# Antibody Fv variants against a bacterial polyketide cyclase

Target, a bacterial polyketide cyclase: MHQVNRIIDAPAAAVWRVLIDTREWPLWGPSVRAVESPSPLIGPGLRGRIQTPVGLWLPFEITRWEPEHAWAWRIAGLDATGHRVAALDPGRCCVTFDIPRWAPFYRLVCDVALRRIEDRARP

Starting Fv, numbered sequentially along each chain: VH: QVELVQSGAEVKKPGESLKISCKGSGYTFTDYSIGWVRQAPGKGLEWMGEIDPEDSQTEYSPSFQGQVTISADKSISTAYLQWSSLKASDTAMYYCARDIGGNGVYRYWGQGTLVTVSS VL: DIALTQPASVSGSPGQSITISCTGTSSDTVIYEYVSWYQQHPGKAPKLMIYEATERASGVSNRFSGSKSGNTASLTISGLQAEDEADYYCSSVDYIANVVVFGGGTKLTVL

In silico complex, binder last:
């Protein structure tokens, strides 16, 4: 099982903004307690640090960037989640998280994250 | 109707090998992971591991890593739990169970296979 | 590695409400959002009662409810009946260690 997706009752652009704004990450990402980033919004090759729920700071780097469609990252040298948004219609989108093979039960975190992202993106 | 039917009870001696089975029916077997749960007599539930039958990716509890082998044959919708050399402490009831969404939540359970290992 | 702690036993009289606790060692809130509860009668396979902390499994009486607060998930059985006498297990997942964890179990006695 290498993906989790959710149809979200919000515009794709609203969800995209929530996904790329590092200030939002602690609000929807259960594995992210805090973020240190040179920019509030991520972009190609951006590097920063995230704090895990147990207080450890880990470096991250944005490794895939498709504006308004997808991004993925690496954390402490390991390929981490991928994130994709596809519009279904003006008020709905399908959001997909790609789960790294080394963490098969990480889908629990992704399920929580997708529900929280919907709450953050609703008008 | 979803069913998980396990192989029958076993009486074995220490040092013997054993492979027990769990056959799934009433659903697409490769869509759901199968977990194995041990219950020693009078004791609680212990998770042993889980297999995704689509790609055979397997997770083991640290307590059972190297002690058992979990496998699946998707062509016959069957998961397996296997010992190369049984110990008396392997005496227990063994359940297979289907993971509801790949999240470690078991809605459907087999009837159990009692394994008795005595000298 | 997470652990889930349950009381060894609880008891109640027919018609009363009882609550079984499940307290974890982790402060990670995902653990407690995905607590499941299983009922097991002697000689039978476990039966899923609650999943995702609060969701009743199909066919489970509304006398069974789940809740969570902090590091503790709870199963409440209202209108206690003789057939509720069983062992109850909570469960969740340590998604970092890739392990499903069961609590030690609680024996419910109906007096």
């Amino acid at each position: 099982m290498h993906q989790v997706n959710r149809i979200i009752d919000a515009p794709a652009a609203a969800v995209w903004r929530v996904l790329i704004d590092t200030r939002e990450w602690p609000l929807w990402g259960p594995s992210v307690r805090a973020v240190e980033s040179p920019s509030p919004l991520i972009g190609p090759g951006l590097r920063g640090r995230i704090q895990t729920p147990v207080g450890l700071w880990l470096p991250f780097e944005i490794t895939r960037w498709e504006p308004e469609h997808a991004w993925a990252w690496r954390i402490a040298g390991l390929d981490a989640t991928g994130h994709r948004v596809a519009a279904l219609d003006p008020g709905r989108c399908c959001v997909t998280f790609d789960i790294p093979r080394w963490a098969p039960f990480y889908r629990l975190v992704c399920d929580v994250a997708l529900r929280r992202i919907e709450d953050r993106a609703r008008p | 109707q979803v069913e998980l039917v396990q192989s029958g009870a076993e009486v074995k001696k220490p040092g013997e090998s054993l492979k027990i089975s769990c056959k799934g029916s009433g659903y697409t077997f490769t869509d759901y992971s199968i977990g194995w749960v041990r219950q020693a007599p009078g004791k609680g539930l212990e998770w042993m591991g889980e297999i995704d039958p689509e790609d055979s990716q397997t997770e083991y509890s640290p307590s059972f890593q190297g002690q058992v082998t979990i496998s699946a044959d998707k062509s016959i919708s069957t998961a397996y739990l296997q010992w190369s050399s049984l110990k008396a402490s392997d005496t227990a009831m063994y359940y297979c169970a289907r993971d509801i969404g790949g999240n470690g939540v078991y809605r459907y359970w087999g009837q159990g296979t009692l394994v008795t290992v005595s000298s | 590695d997470i652990a889930l702690t349950q009381p060894a036993s609880v008891s109640g009289s027919p018609g009363q409400s009882i609550t079984i606790s499940c307290t974890g060692t982790s402060s990670d809130t995902v653990i407690y959002e995905y607590v499941s509860w299983y009922q097991q009668h002697p000689g039978k396979a476990p039966k899923l009662m609650i999943y995702e902390a609060t969701e009743r499994a199909s066919g489970v009486s509304n006398r069974f409810s789940g809740s969570k607060s902090g590091n503790t998930a709870s199963l409440t059985i209202s209108g206690l009946q003789a057939e509720d006498e069983a062992d109850y297990y909570c469960s969740s997942v340590d998604y970092i260690a890739n392990v499903v964890v069961f609590g030690g179990g609680t024996k419910l006695t109906v007096l």

Every structure and outcome here is a computed prediction about the interface, not an experimental measurement.

## VH N103I

VH N103, in CDR-H3, rests against target L108. What happens when it becomes isoleucine?

The prediction is essentially unchanged, and the starting design remains the reference. I103 keeps target L108 and adds R107, but VH E59 loses target F105, so the effects may cancel.

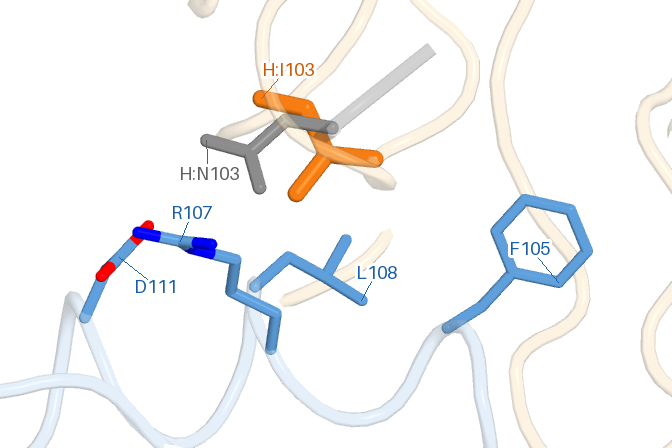
VH N103I, with the old side chain gray, the new one orange, and target F105, R107, L108 and D111 blue. Only one of the repeated predictions is pictured each time, with dashes for its possible hydrogen bonds; only those that persist from model to model count as bonds in the text.

## VH G102R

VH G102, in CDR-H3, only grazes target F105 and R107. How does arginine fare here?

It brings a predicted gain and becomes the reference. R102 lies against target L108 and forms a salt bridge with D111, which probably outweighs its closeness to the positive target R115.

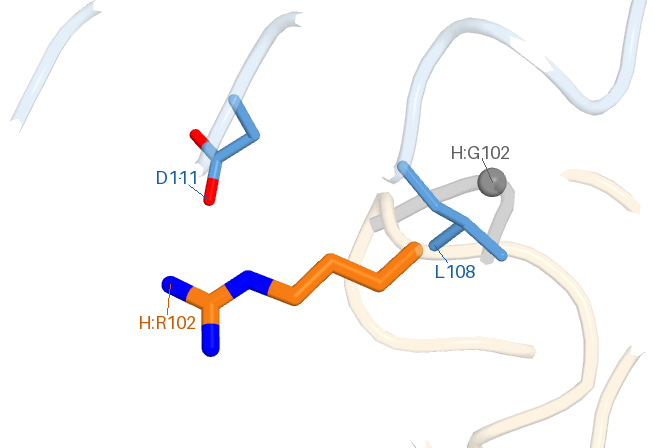
VH G102R with target L108 and D111, the old binder overlaid on the new pose.

## VL Y95E

VL Y95, in CDR-L3, contacts target F105, Y106 and V109. What does glutamate do in its place?

The predicted loss is large, and the reference stands. The binder can no longer be placed reliably, plausibly because a charged group suits this hydrophobic patch far less than a ring does.

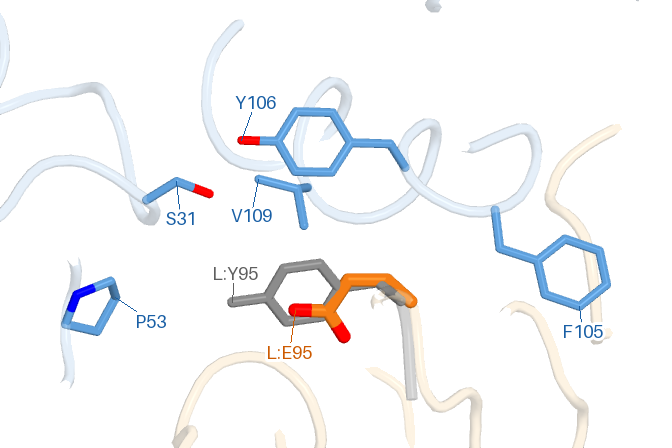
VL Y95E with target S31, P53, F105, Y106 and V109.

## VH D52M

VH D52, in CDR-H2, touches target M1. What follows from a change to methionine?

A predicted loss follows, so D52 stays. M52 finds no lasting partner, and VL V30 loses target P53. The short, polar aspartate may fit better beside the start of the target chain.

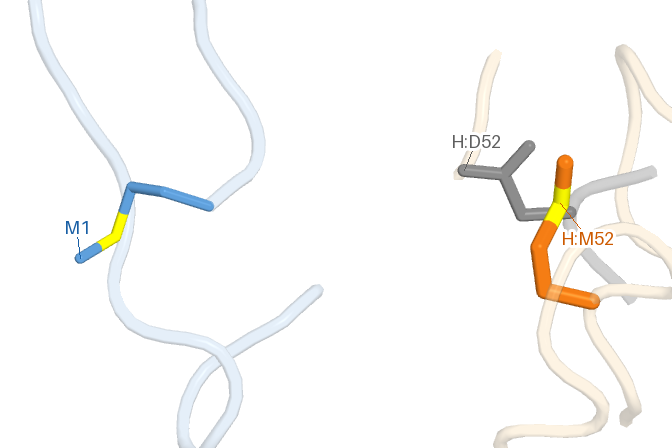
VH D52M with target M1.

## VL Y95D

VL Y95 lies against target F105, Y106 and V109. How does aspartate compare?

It gives a large predicted loss and is dropped. As with glutamate, no dependable pose emerges, suggesting that an acid cannot replace the ring's broad nonpolar contact.

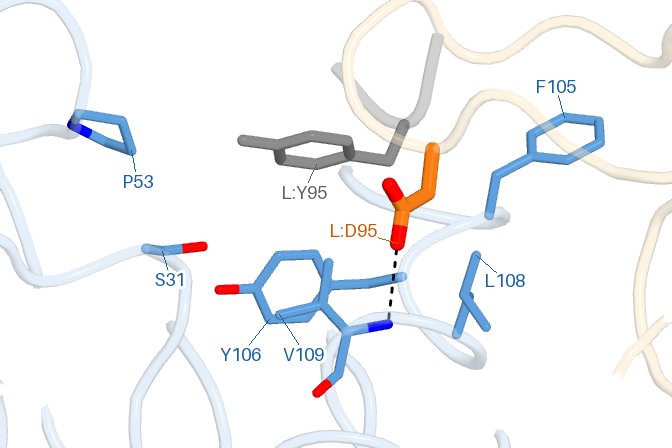
VL Y95D with target S31, P53, F105, Y106, L108 and V109.

## VH N103R + VL Y34F

VH N103 touches target F105 and L108. VL Y34, in CDR-L1, contacts target L108, V109 and V112 and hydrogen-bonds to the backbone of the first two. What if they become arginine and phenylalanine?

The pair is discarded with a large predicted loss, and its placement is uncertain. Phenylalanine lacks the bonding hydroxyl, and arginine adds charge beside VH R102, but neither change can be blamed alone.

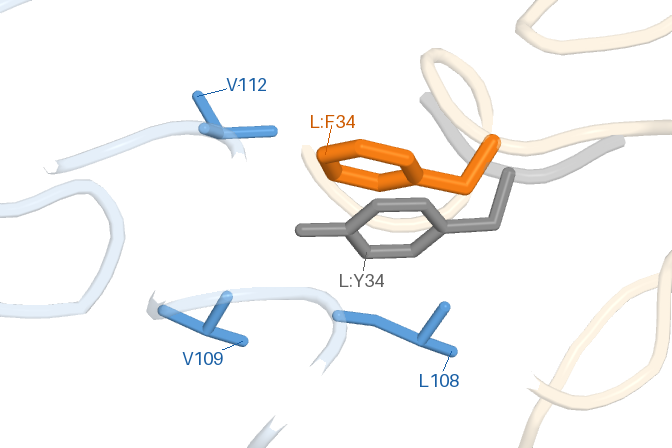
VL Y34F with target L108, V109 and V112, the variant overlaid on the earlier design's pose.

## VL Y34I

VL Y34 has those same backbone bonds and contacts with target L108, V109 and V112. What does isoleucine do here?

The result is a predicted gain and a new reference. I34 keeps target L108 and V109 without the hydrogen bonds, so these appear dispensable. VH R102 now nestles against target V4, R107 and D111; the smaller VL side chain may let CDR-H3 settle closer.

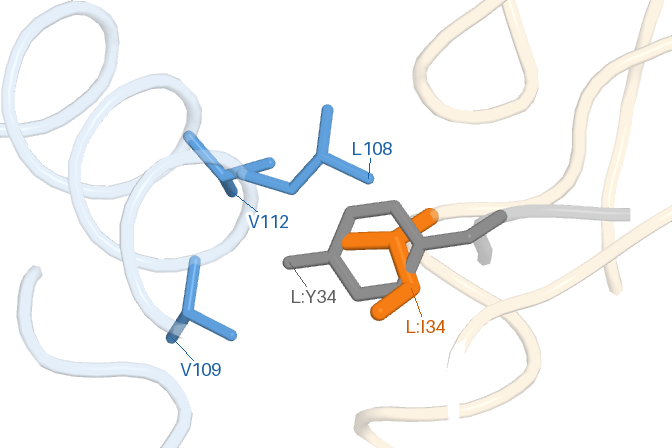
VL Y34I with target L108, V109 and V112.

## VL V93Y + Y95M

In CDR-L3, VL V93 touches target F105, while VL Y95 touches target Y106 and V109. What comes of tyrosine at 93 and methionine at 95?

A large predicted loss leaves the reference in place. No trustworthy pose is found. Crowding at 93, removal of the ring at 95, or both could be responsible.

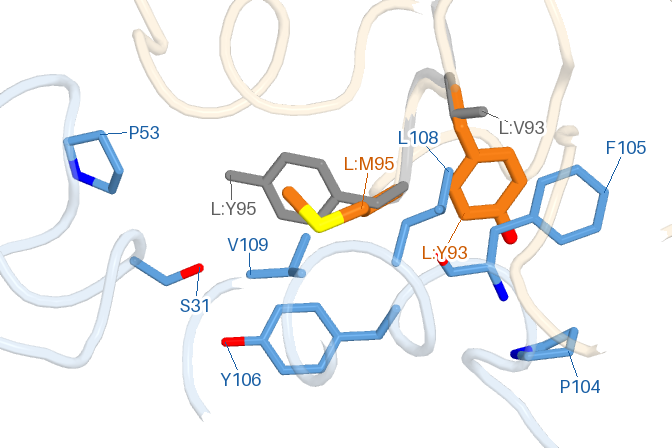
VL V93Y + Y95M overlaid on the earlier design's pose, with target S31, P53, P104, F105, Y106, L108 and V109.

## VH E50Q + E54R

In CDR-H2, VH E50 contacts target F105, and VH E54 has no consistent partner. How do glutamine and arginine fare?

Together they produce a predicted loss and are not kept. Q50 still meets target F105, while R54 only brushes target H2. VH R102 loses target V4, and VH N103 loses its bond to target R107, so the altered charge may shift the neighboring loop.

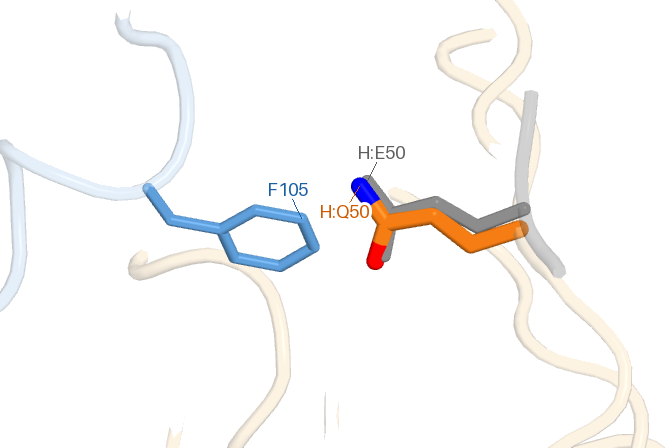
VH E50Q with target F105.

## VH G101Q

VH G101, in CDR-H3, scarcely reaches target R107. What is the effect of glutamine?

It is a predicted loss, so glycine stays. Q101 touches and hydrogen-bonds to target R107, but VH R102 loses its close fit with target V4, L108 and D111. The new bond seems to come at its neighbor's expense.

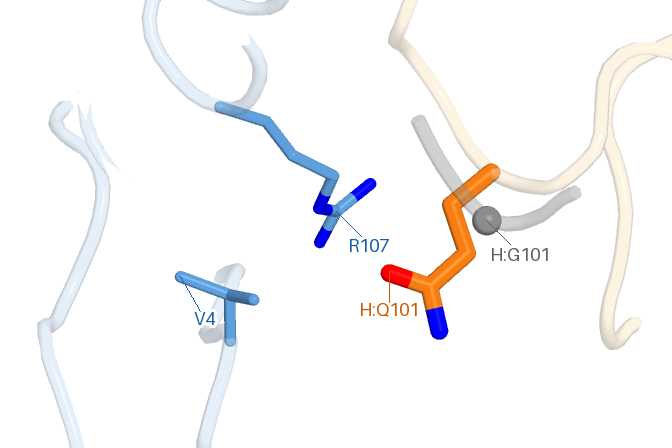
VH G101Q with target V4 and R107.

## VH Q57V + VL E33Y

VH Q57, in CDR-H2, skims target H2, R101 and P104. VL E33, in CDR-L1, forms a salt bridge with target R116. What happens with valine and tyrosine, respectively?

This variant shows a predicted loss and is set aside. V57 makes no stable contact, while Y33 leans on target R116 and hydrogen-bonds to it. Giving up the charge pair may matter, though the changes are not tested separately.

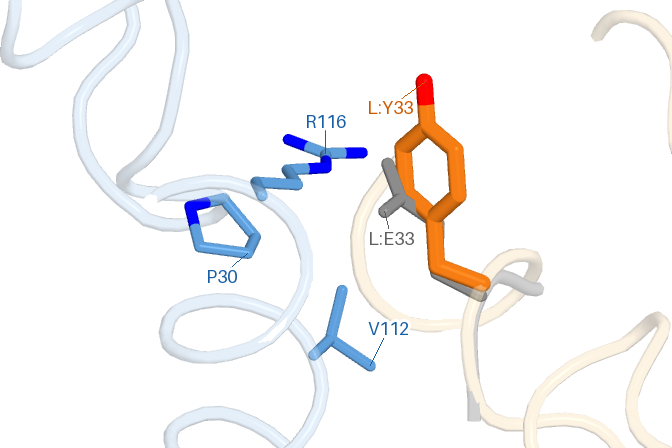
VL E33Y with target P30, V112 and R116.

## VH V105I

VH V105, in CDR-H3, sits against target L108. What difference does isoleucine make?

The extra carbon brings a predicted loss, and valine remains. I105 still meets target L108, but VH R102 and N103 lose contacts with target R107, and VL I34 loses target V109. The added bulk may disturb a snug fit.

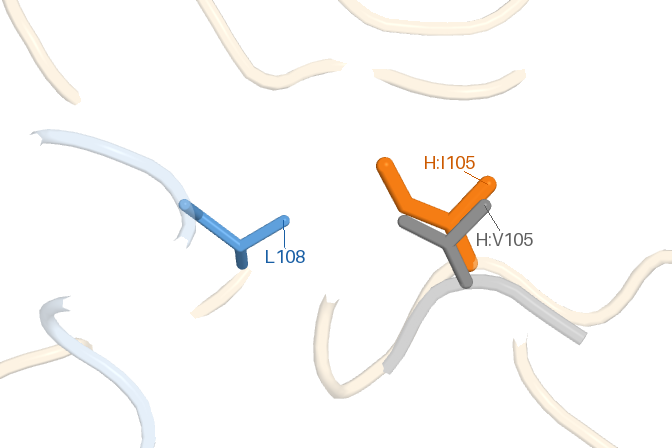
VH V105I with target L108.

## VH N103H

VH N103 now touches target F105 and hydrogen-bonds to R107. How does histidine compare?

Histidine gives a predicted loss and is not carried forward. It contacts target P104 and F105 but lacks the R107 bond, and VH R102 loses its fit against target V4, R107 and L108. The rigid ring may displace that arginine.

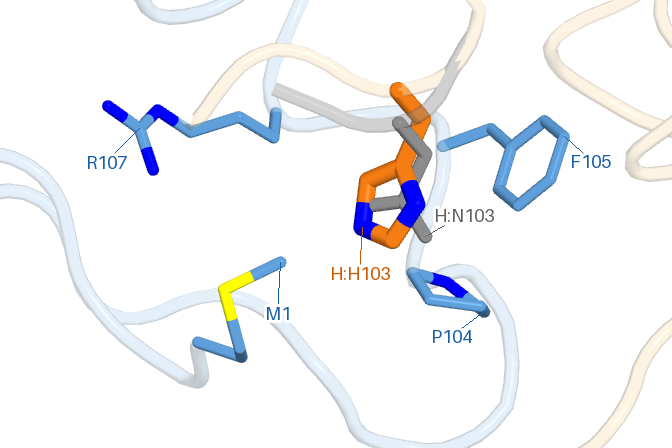
VH N103H with target M1, P104, F105 and R107.

## VL T29I

VL T29, in CDR-L1, lightly brushes target P53. What does isoleucine do?

The prediction stays about level, and the reference is retained. I29 has no persistent target contact, so this position probably contributes little.

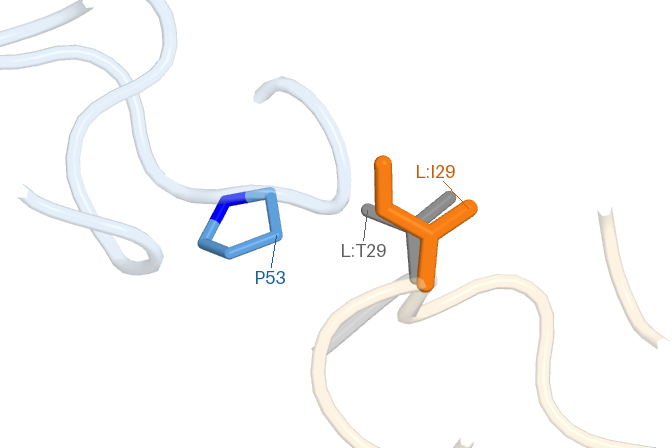
VL T29I with target P53.

## VH N103G + VL V99Y

VH N103 contacts target F105 and bonds to R107, while VL V99, in CDR-L3, grazes target F105. What results from glycine and tyrosine, respectively?

A predicted gain makes this the reference. G103 only skims target F105, R107 and L108, and Y99 hardly meets F105, so their own contacts do not explain it. Elsewhere, the VH G101 backbone bonds to target R107 and VH E59 reaches target P104. The loops may settle differently, but neither change earns the credit alone.

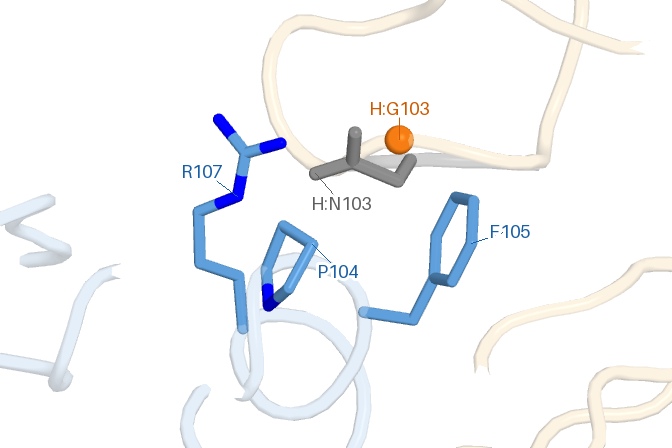
VH N103G with target P104, F105 and R107.

## VH R102K + G103N

VH R102 contacts target V4, R107, L108 and D111, with a salt bridge to D111 and a bond from its own backbone to R107. VH G103 skims target F105, R107 and L108. How do lysine and asparagine fare?

They give a predicted loss, and the reference holds. K102 keeps only target L108 and the salt bridge, while N103 presses against target F105, R107 and L108. Arginine's broader contact may matter beyond its charge, although restoring asparagine could also contribute.

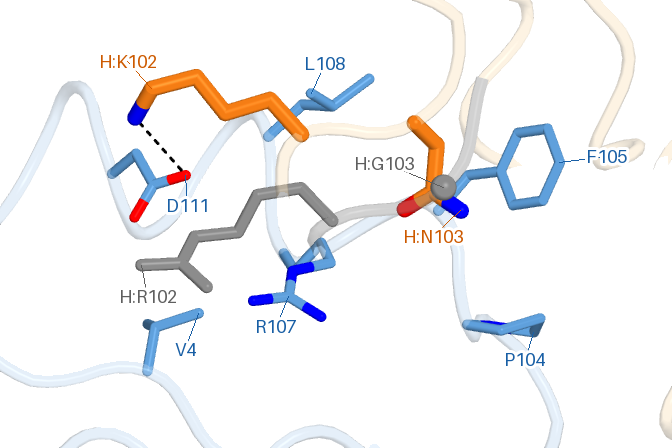
VH R102K + G103N with target V4, P104, F105, R107, L108 and D111.

## VH G102R + VH N103G + VL Y34I + VL V99Y

The best design carries these four changes and shows a large predicted gain over the start, with a confidently modelled interface.

Its sequence: VH: QVELVQSGAEVKKPGESLKISCKGSGYTFTDYSIGWVRQAPGKGLEWMGEIDPEDSQTEYSPSFQGQVTISADKSISTAYLQWSSLKASDTAMYYCARDIGRGGVYRYWGQGTLVTVSS VL: DIALTQPASVSGSPGQSITISCTGTSSDTVIYEIVSWYQQHPGKAPKLMIYEATERASGVSNRFSGSKSGNTASLTISGLQAEDEADYYCSSVDYIANYVVFGGGTKLTVL

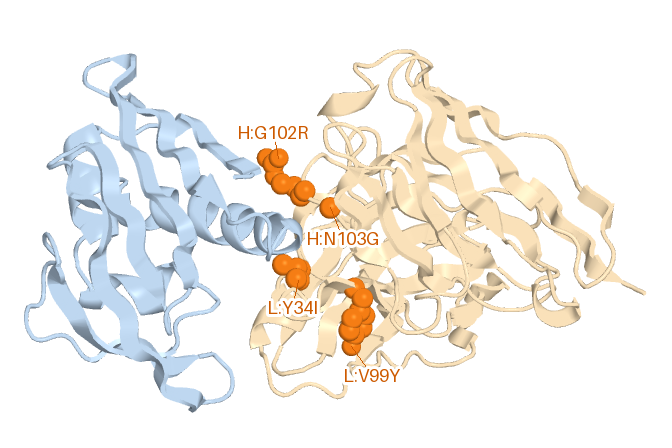
The whole final complex, with the target pale blue, the binder pale orange, and side chains that differ from the start as orange spheres.

The predictions favor a binder that covers the hydrophobic helical surface formed by target F105, Y106, L108 and V109. Tyrosine at VL 95 appears central, since every variant replacing it shows a large predicted loss. Compact nonpolar side chains suit VL 34, VL 93 and VH 105.

Around that patch, the favored design pairs opposite charges. Arginine at VH 102 meets target D111 while lying along nearby residues, and the acidic VH D55, VL E33 and VL E52/E55 meet target R101, R116 and R115, respectively. Glycine is favored on both sides of VH R102, though at VH 103 the gain is seen only together with VL Y99.

The predictions disfavor acids at VL 95, methionine at VH 52, and added bulk in CDR-H3 that costs VH R102 its contacts, even when the new side chain makes a contact of its own.